Mutating a minibinder against a Bombilactobacillus DUF771 protein

The target was a DUF771 domain-containing protein from Bombilactobacillus. Its site consisted mostly of loops, with a hydrophobic patch bordered by charged residues.

Target sequence: MIAIEEIDDVVQAIDLTGQKLVISPDKIIIDKQEYKDLRQKVDNQPVFWKFNDAQQYMGVGANDFKTILYDPKIKKELDIEHGGCVRYWSKGSQYYFLRDEFKKYVDKNKERLMAILCH

Starting minibinder, 93 residues: SEENEVSEEEKEKFQKKMAALHDLYLKKQTEKVKKSKLSKKKRRIFNKAIKALQEINEIVDKTGDEEAMDLFNEQATKAEQIFRRKGIIPKPN

All structures and binding effects described here were predicted by a model, and none is an experimental finding.

At the start, binder helix 1 laid Leu21, His22, Leu24 and Tyr25 across a patch formed by target Val47, Phe48, Cys85, Tyr96 and Leu98. Helix 3 ran along target Pro46 to Phe48. Binder Lys17, Lys28 and Glu80 formed salt bridges with target Glu81, Glu101 and Arg99, respectively. Each round mutated the best binder so far, called the parent, and was judged against it.

In round 1, the Lys28Met and Lys41Arg variant was predicted to have far lower affinity. No reliable complex emerged. Binder Lys28 had paired with target Glu101, whereas Lys41 had no stable partner. Losing that charge pair was a plausible cause, though the mutations were not separated.

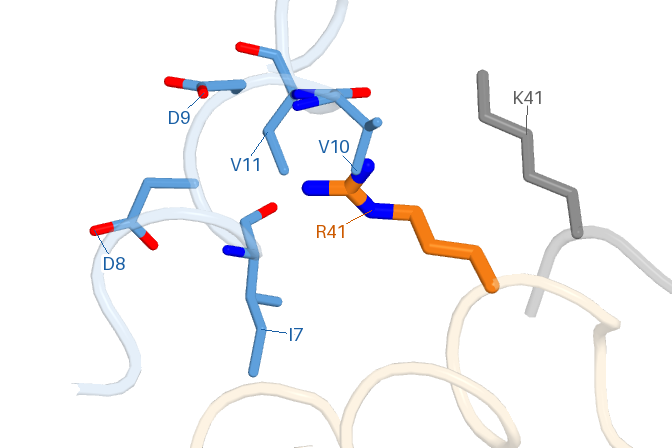
Lys41Arg overlaid on the parent's pose near target Ile7 to Val11, with the old side chain gray, the new one orange and target residues blue. Each close-up shows one of several predicted models, with close polar atoms joined by dashes; the discussion ignores those that don't recur across predictions.

In round 2, Ala76Leu made for a far worse predicted binder, which could not be placed with confidence. The alanine had only grazed target Val47, so leucine may have needed more room than helix 3 had there.

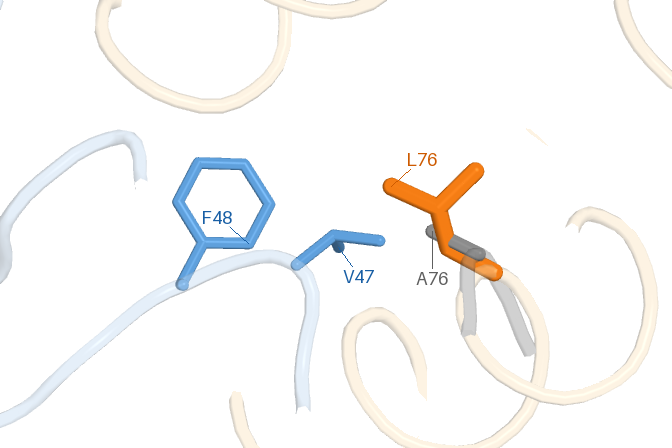
Ala76Leu overlaid on the parent's pose beside target Val47 and Phe48.

Bearing Leu53Trp in round 3, the binder was expected to bind far less strongly. Leu53, in helix 2, had no lasting target contact, and the variant had no dependable pose. Contacts did not explain this, though the bulky indole may have disturbed the binder's fold.

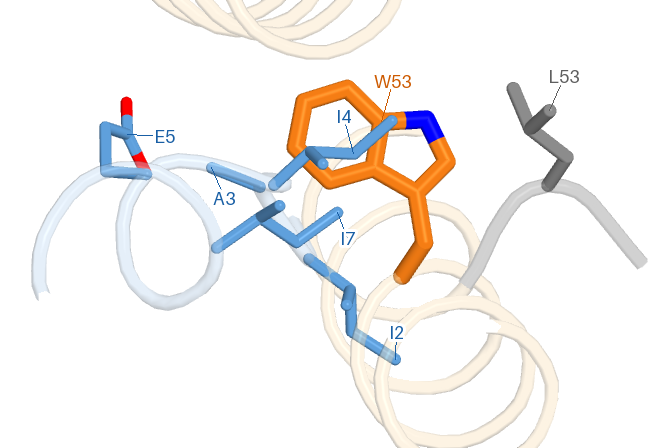
Leu53Trp overlaid on the parent's pose near target Ile2, Ile4 and Ile7.

In round 4, Ala20Ser had essentially no effect on predicted binding, and the parent stayed. Alanine had rested against target Ile80, which the more polar serine only brushed. Other contacts came and went, perhaps balancing out.

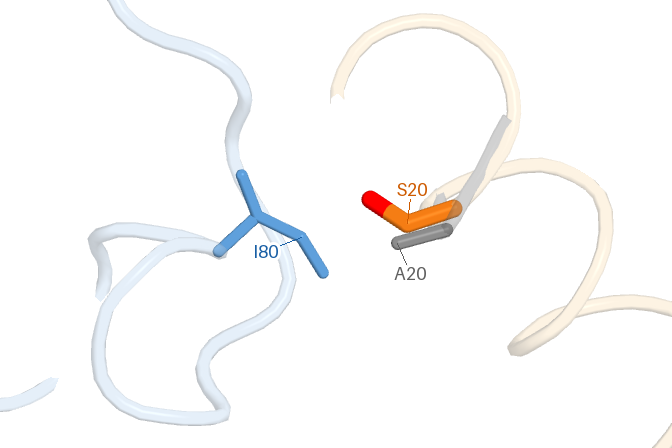
Ala20Ser beside target Ile80.

In round 5, the Phe14Tyr and Glu80Asp variant was computed to have higher affinity and became the parent. Binder Phe14 had lain against target Arg87 and Ser93. In a shifted pose, tyrosine met target Ser90 and Ser93 and hydrogen-bonded to the Lys91 backbone. The shorter binder Asp80 kept the salt bridge to target Arg99 without sitting close to the like-charged Asp100. Either change could have helped.

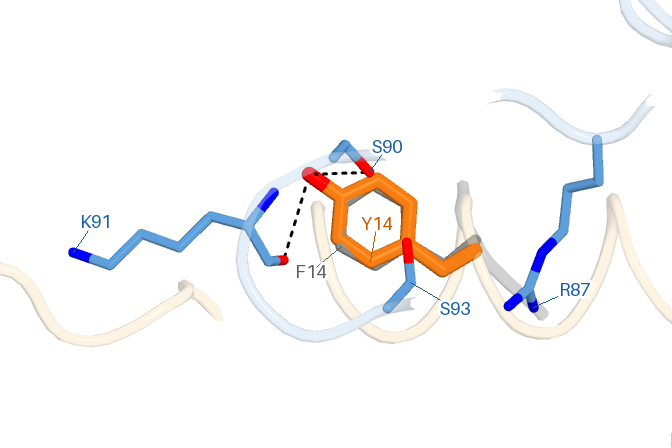
Phe14Tyr among target Arg87, Ser90, Lys91 and Ser93.

In round 6, Leu24Val, Gln81Glu and Arg85Tyr made for a much poorer binder in the model. The pose moved, and the shorter binder Val24 lost target Cys85 and scarcely reached Leu98. Binder Glu81 gave up a hydrogen bond to target Asn44 and lay near the acidic Asp43. New packing of binder Tyr85 on target Ile30 and Leu38 apparently did not compensate.

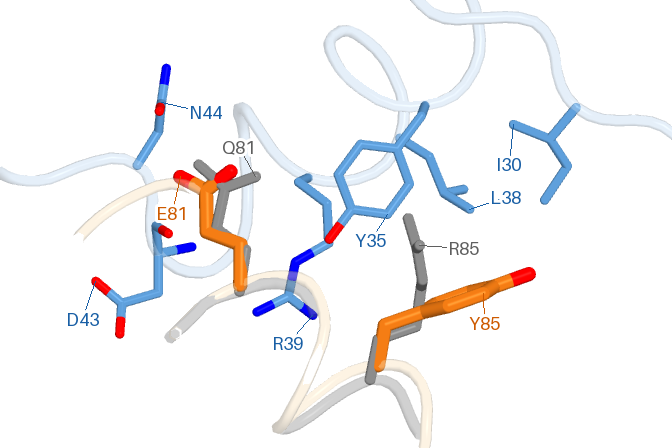
Gln81Glu and Arg85Tyr near target Ile30, Leu38, Asp43 and Asn44, with the parent overlaid on the new pose.

With Leu21His, Asn73Ile and Gln81Ile in round 7, the binder was predicted to bind far more weakly. Binder Leu21 had nestled among target Phe48, Cys85 and Tyr96. In an altered pose, histidine lost Cys85 and reached Ile80, Arg87 and Leu98, but a polar ring probably suited this greasy patch poorly. Binder Ile73 added contact with target Tyr96, while binder Ile81 lost the hydrogen bond to target Asn44.

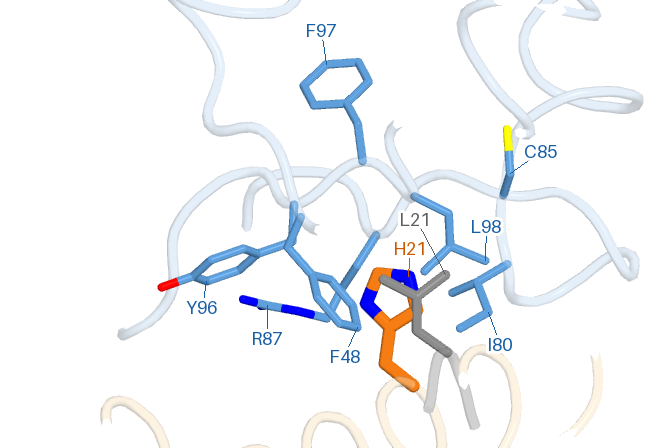
Leu21His among target Phe48, Ile80, Cys85, Arg87, Tyr96 and Leu98.

In round 8, Ala20Ile and Phe72Tyr weakened modelled binding. The residues still met target Ile80 and Phe48, respectively, although the pose shifted. Added bulk or the new hydroxyl may have been responsible, but the contacts gave no clear reason.

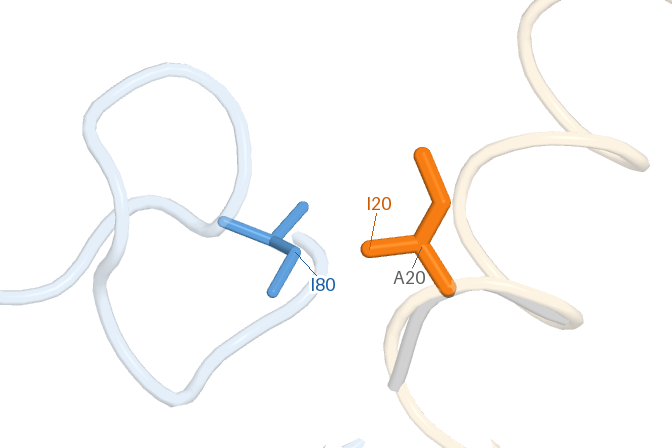
Ala20Ile beside target Ile80, with the parent overlaid on the new pose.

In round 9, the Ala76Ile, Thr77Phe and Arg84Lys variant was assigned a far lower predicted affinity, with no trustworthy placement. Binder Ala76 had skimmed target Val47 and Phe48, binder Thr77 had hydrogen-bonded to the Val47 backbone, and binder Arg84 had paired with target Asp100. Crowding this close approach and removing the threonine hydroxyl were both plausible costs.

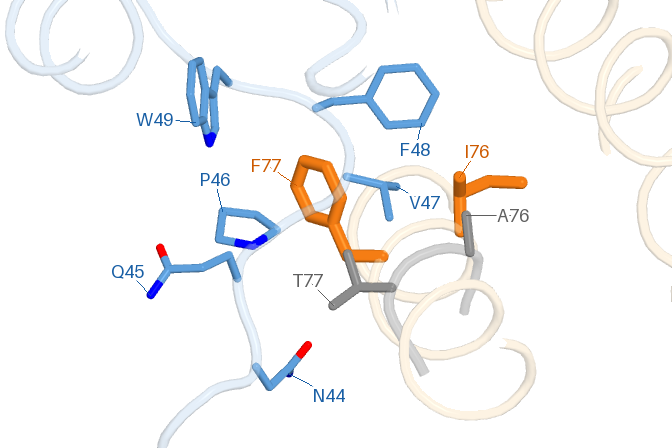
Thr77Phe and Ala76Ile overlaid on the parent's pose along target Asn44 to Trp49.

In round 10, Ala76Leu, now on the newer parent, again made for a far worse predicted binder. Light contact with target Val47 and Phe48 gave way to an uncertain pose, reinforcing the inference that space was tight.

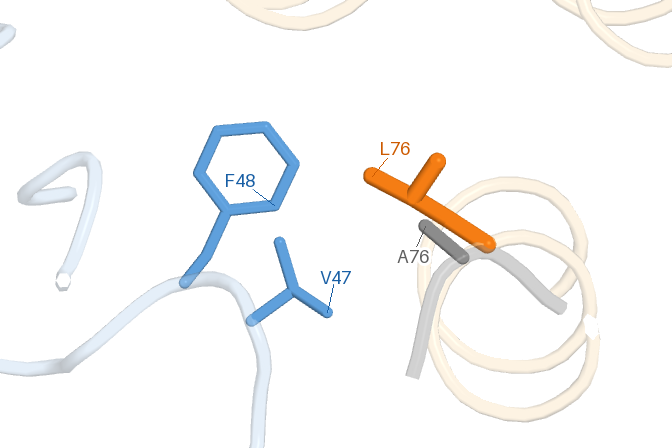
Ala76Leu beside target Val47 and Phe48.

Bearing Tyr25Phe in round 11, the binder was expected to bind more strongly and became the parent. The ring kept its contacts with target Val47, Phe48 and Leu98, and the pose adjusted so that binder Thr77 also leaned on Val47. Only a hydroxyl had been removed, suggesting that this hydrophobic patch preferred a fully nonpolar ring.

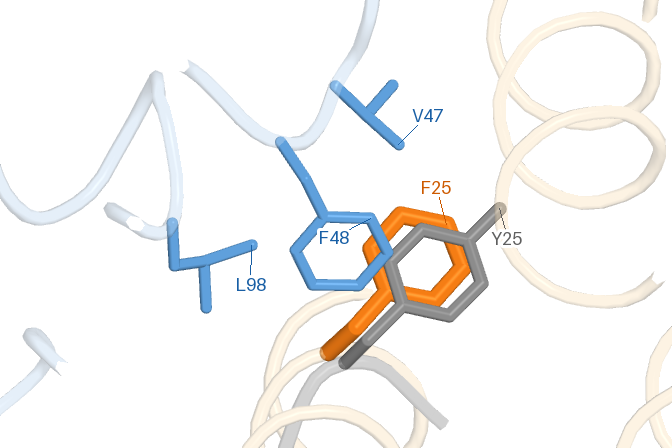
Tyr25Phe against target Val47, Phe48 and Leu98.

In round 12, His22Phe and Pro92Ile left computed binding about the same and were not kept. Either ring at binder position 22 rested on target Phe48, and loop position 92 stayed unengaged. As the pose shifted, binder Tyr14 lost contact with target Ser93.

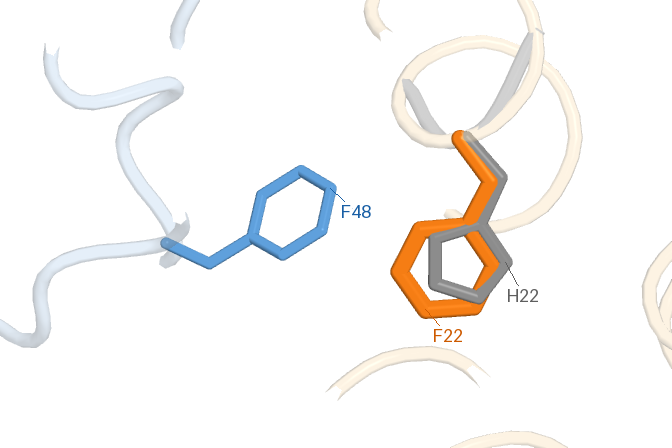
His22Phe beside target Phe48, with the parent overlaid on the new pose.

In round 13, Ala76Phe was predicted to lower affinity sharply. No convincing complex formed, presumably because the gap beside target Val47 and Phe48 could not hold an aromatic ring in place of a methyl group.

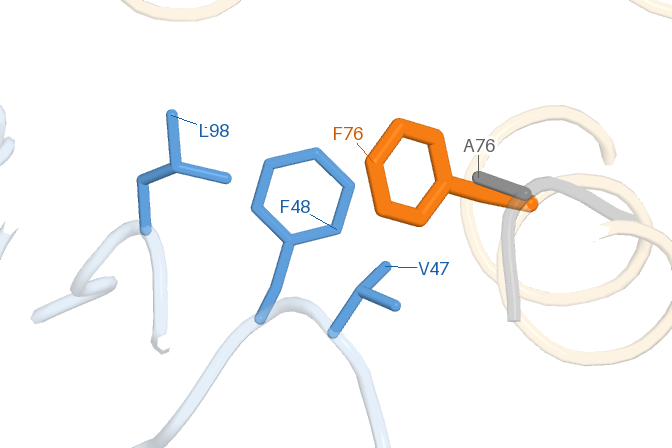
Ala76Phe overlaid on the parent's pose near target Val47, Phe48 and Leu98.

In round 14, Lys17Gly, His22Phe and Ile59Lys made for a better predicted binder, and all three were carried forward. Glycine gave up the salt bridge to target Glu81 and most contact with Ile80 and Arg87, while binder Leu21 gained contact with Ile80. Binder Phe22 stayed on target Phe48, and position 59 remained outside the interface. Removing the long lysine may have let helix 1 settle better, but no single mutation could be credited.

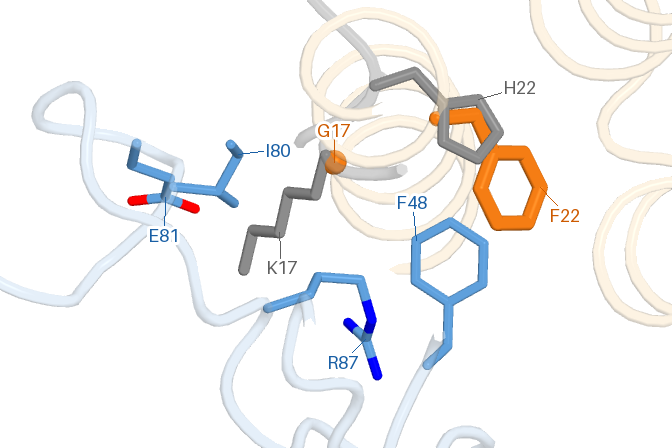
Lys17Gly and His22Phe with target Phe48, Ile80, Glu81 and Arg87.

Carrying Phe72Leu in round 15, the binder was modelled as binding less strongly. Leucine did not maintain the ring's contact with target Phe48, and binder Leu21 lost target Ile80. The position seemed to need phenylalanine's reach and flat surface.

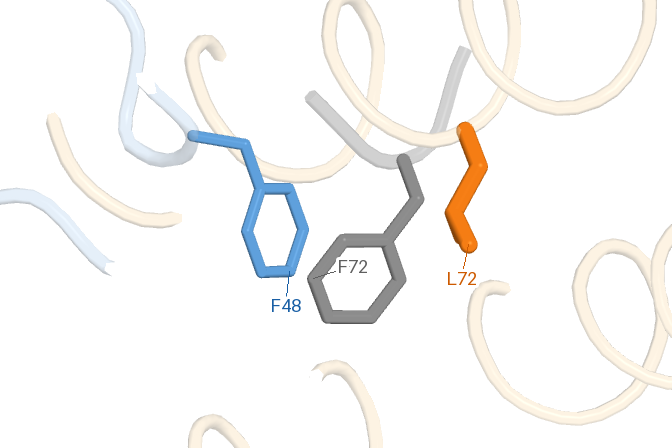
Phe72Leu near target Phe48.

In round 16, the reversions Tyr14Phe, Gly17Lys and Asp80Glu weakened predicted binding. Binder Lys17 regained its salt bridge to target Glu81, and binder Glu80 kept the same partners as aspartate. However, the pose moved, binder Phe14 only brushed target Arg87 and Ser90, and binder Gln81 lost its hold on target Asp43. The restored salt bridge evidently did not outweigh the other changes.

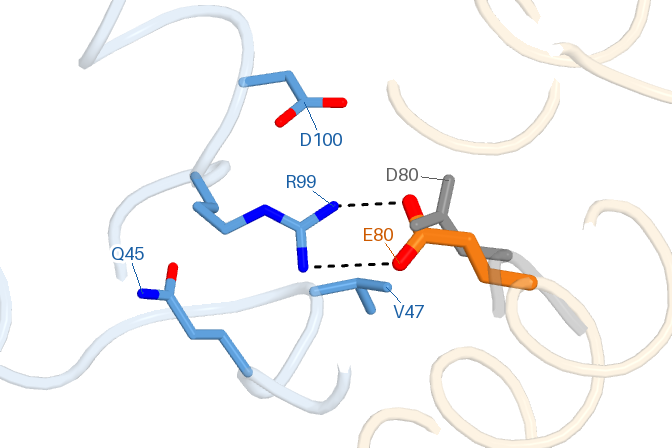
Asp80Glu among target Gln45, Val47, Arg99 and Asp100.

In round 17, the Arg85Pro variant was computed to have much lower affinity. It removed a like-charge encounter with target Arg39, but made no stable contact itself, and the pose changed. Proline lacks a backbone amide hydrogen and probably disrupted helix 3.

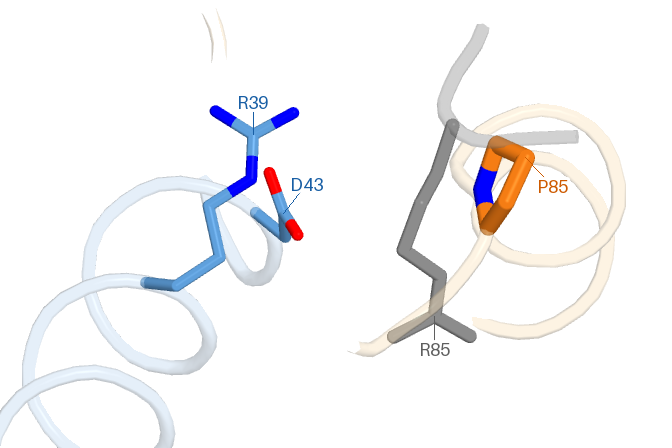
Arg85Pro near target Arg39 and Asp43.

In round 18, Glu55Leu made for an essentially unchanged binder in the model and was not kept. Neither side chain engaged the target steadily from helix 2. Binder Gln81 lost its hydrogen bond to target Asp43 while binder Arg85 left target Arg39, possibly offsetting effects.

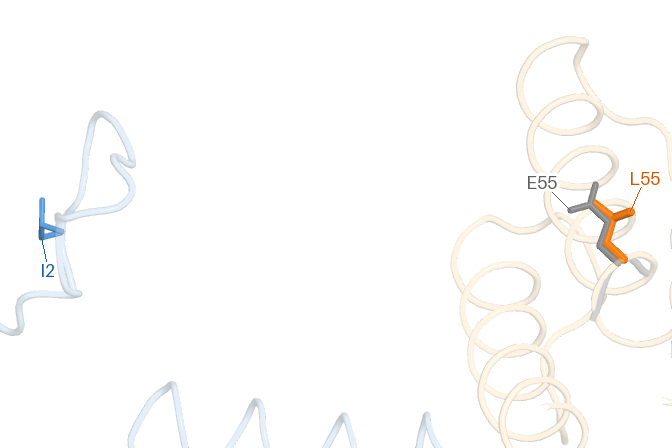
Glu55Leu near target Ile2.

Bearing Tyr14Phe, Leu24Ala and Asp80Ala in round 19, the binder was expected to bind less strongly. Binder Phe14 retained target Arg87 and Ser93 and added Tyr96. Binder Ala24, however, lost the close packing against target Cys85 and Leu98, and binder Ala80 lost the salt bridge to target Arg99. The two truncations seemed the likelier causes, though neither was tested alone.

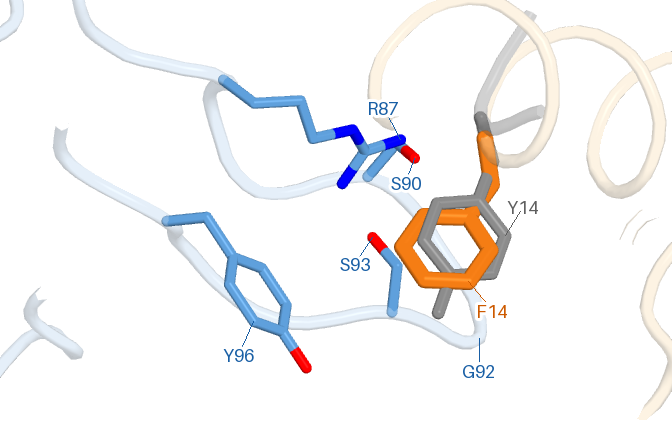
Tyr14Phe among target Arg87, Ser90, Ser93 and Tyr96.

The best design was the round 14 variant, predicted to bind far better than the start. It carried Phe14Tyr, Lys17Gly, His22Phe, Tyr25Phe, Ile59Lys and Glu80Asp.

Final sequence: SEENEVSEEEKEKYQKGMAALFDLFLKKQTEKVKKSKLSKKKRRIFNKAIKALQEINEKVDKTGDEEAMDLFNEQATKADQIFRRKGIIPKPN

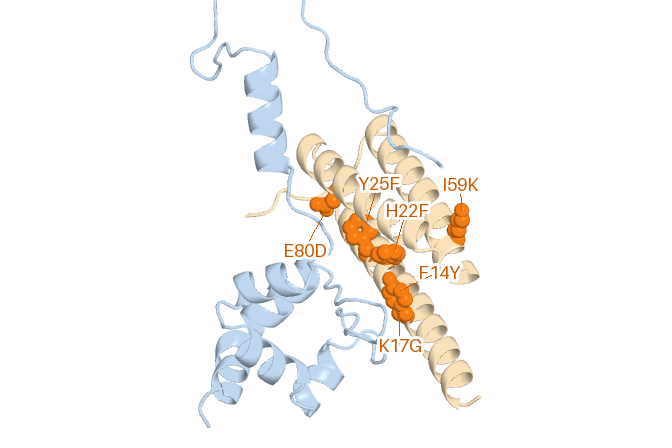
The final complex, with the target pale blue, the binder pale orange and side chains that differ from the start as orange spheres.

Overall, the predictions favored a nonpolar binder face over target Val47, Phe48, Cys85, Tyr96 and Leu98, built from leucines at 21 and 24 and phenylalanines at 25 and 72. Tyr25Phe was the only gain traced to a single mutation, while position 22 accepted histidine or phenylalanine. On helix 3, they favored a small Ala76 beside Thr77, which hydrogen-bonded to the target's Val47 backbone.

Around the rim, the favored design paired binder Lys13, Lys28 and Asp80 with target Glu81, Glu101 and Arg99, and binder Lys32 and Arg84 with target Asp100. Binder Gln81 hydrogen-bonded to the target's Asp43 backbone, and binder Tyr14 covered target Arg87 and Ser93. Binder Tyr14, Gly17 and Asp80 were supported only in combination with other mutations. The predictions argued against bulk at binder position 76, tryptophan at 53, leucine at 72 and proline at 85, and, less certainly, against polarity at 21, shorter side chains at 24 and loss of the charge at 28.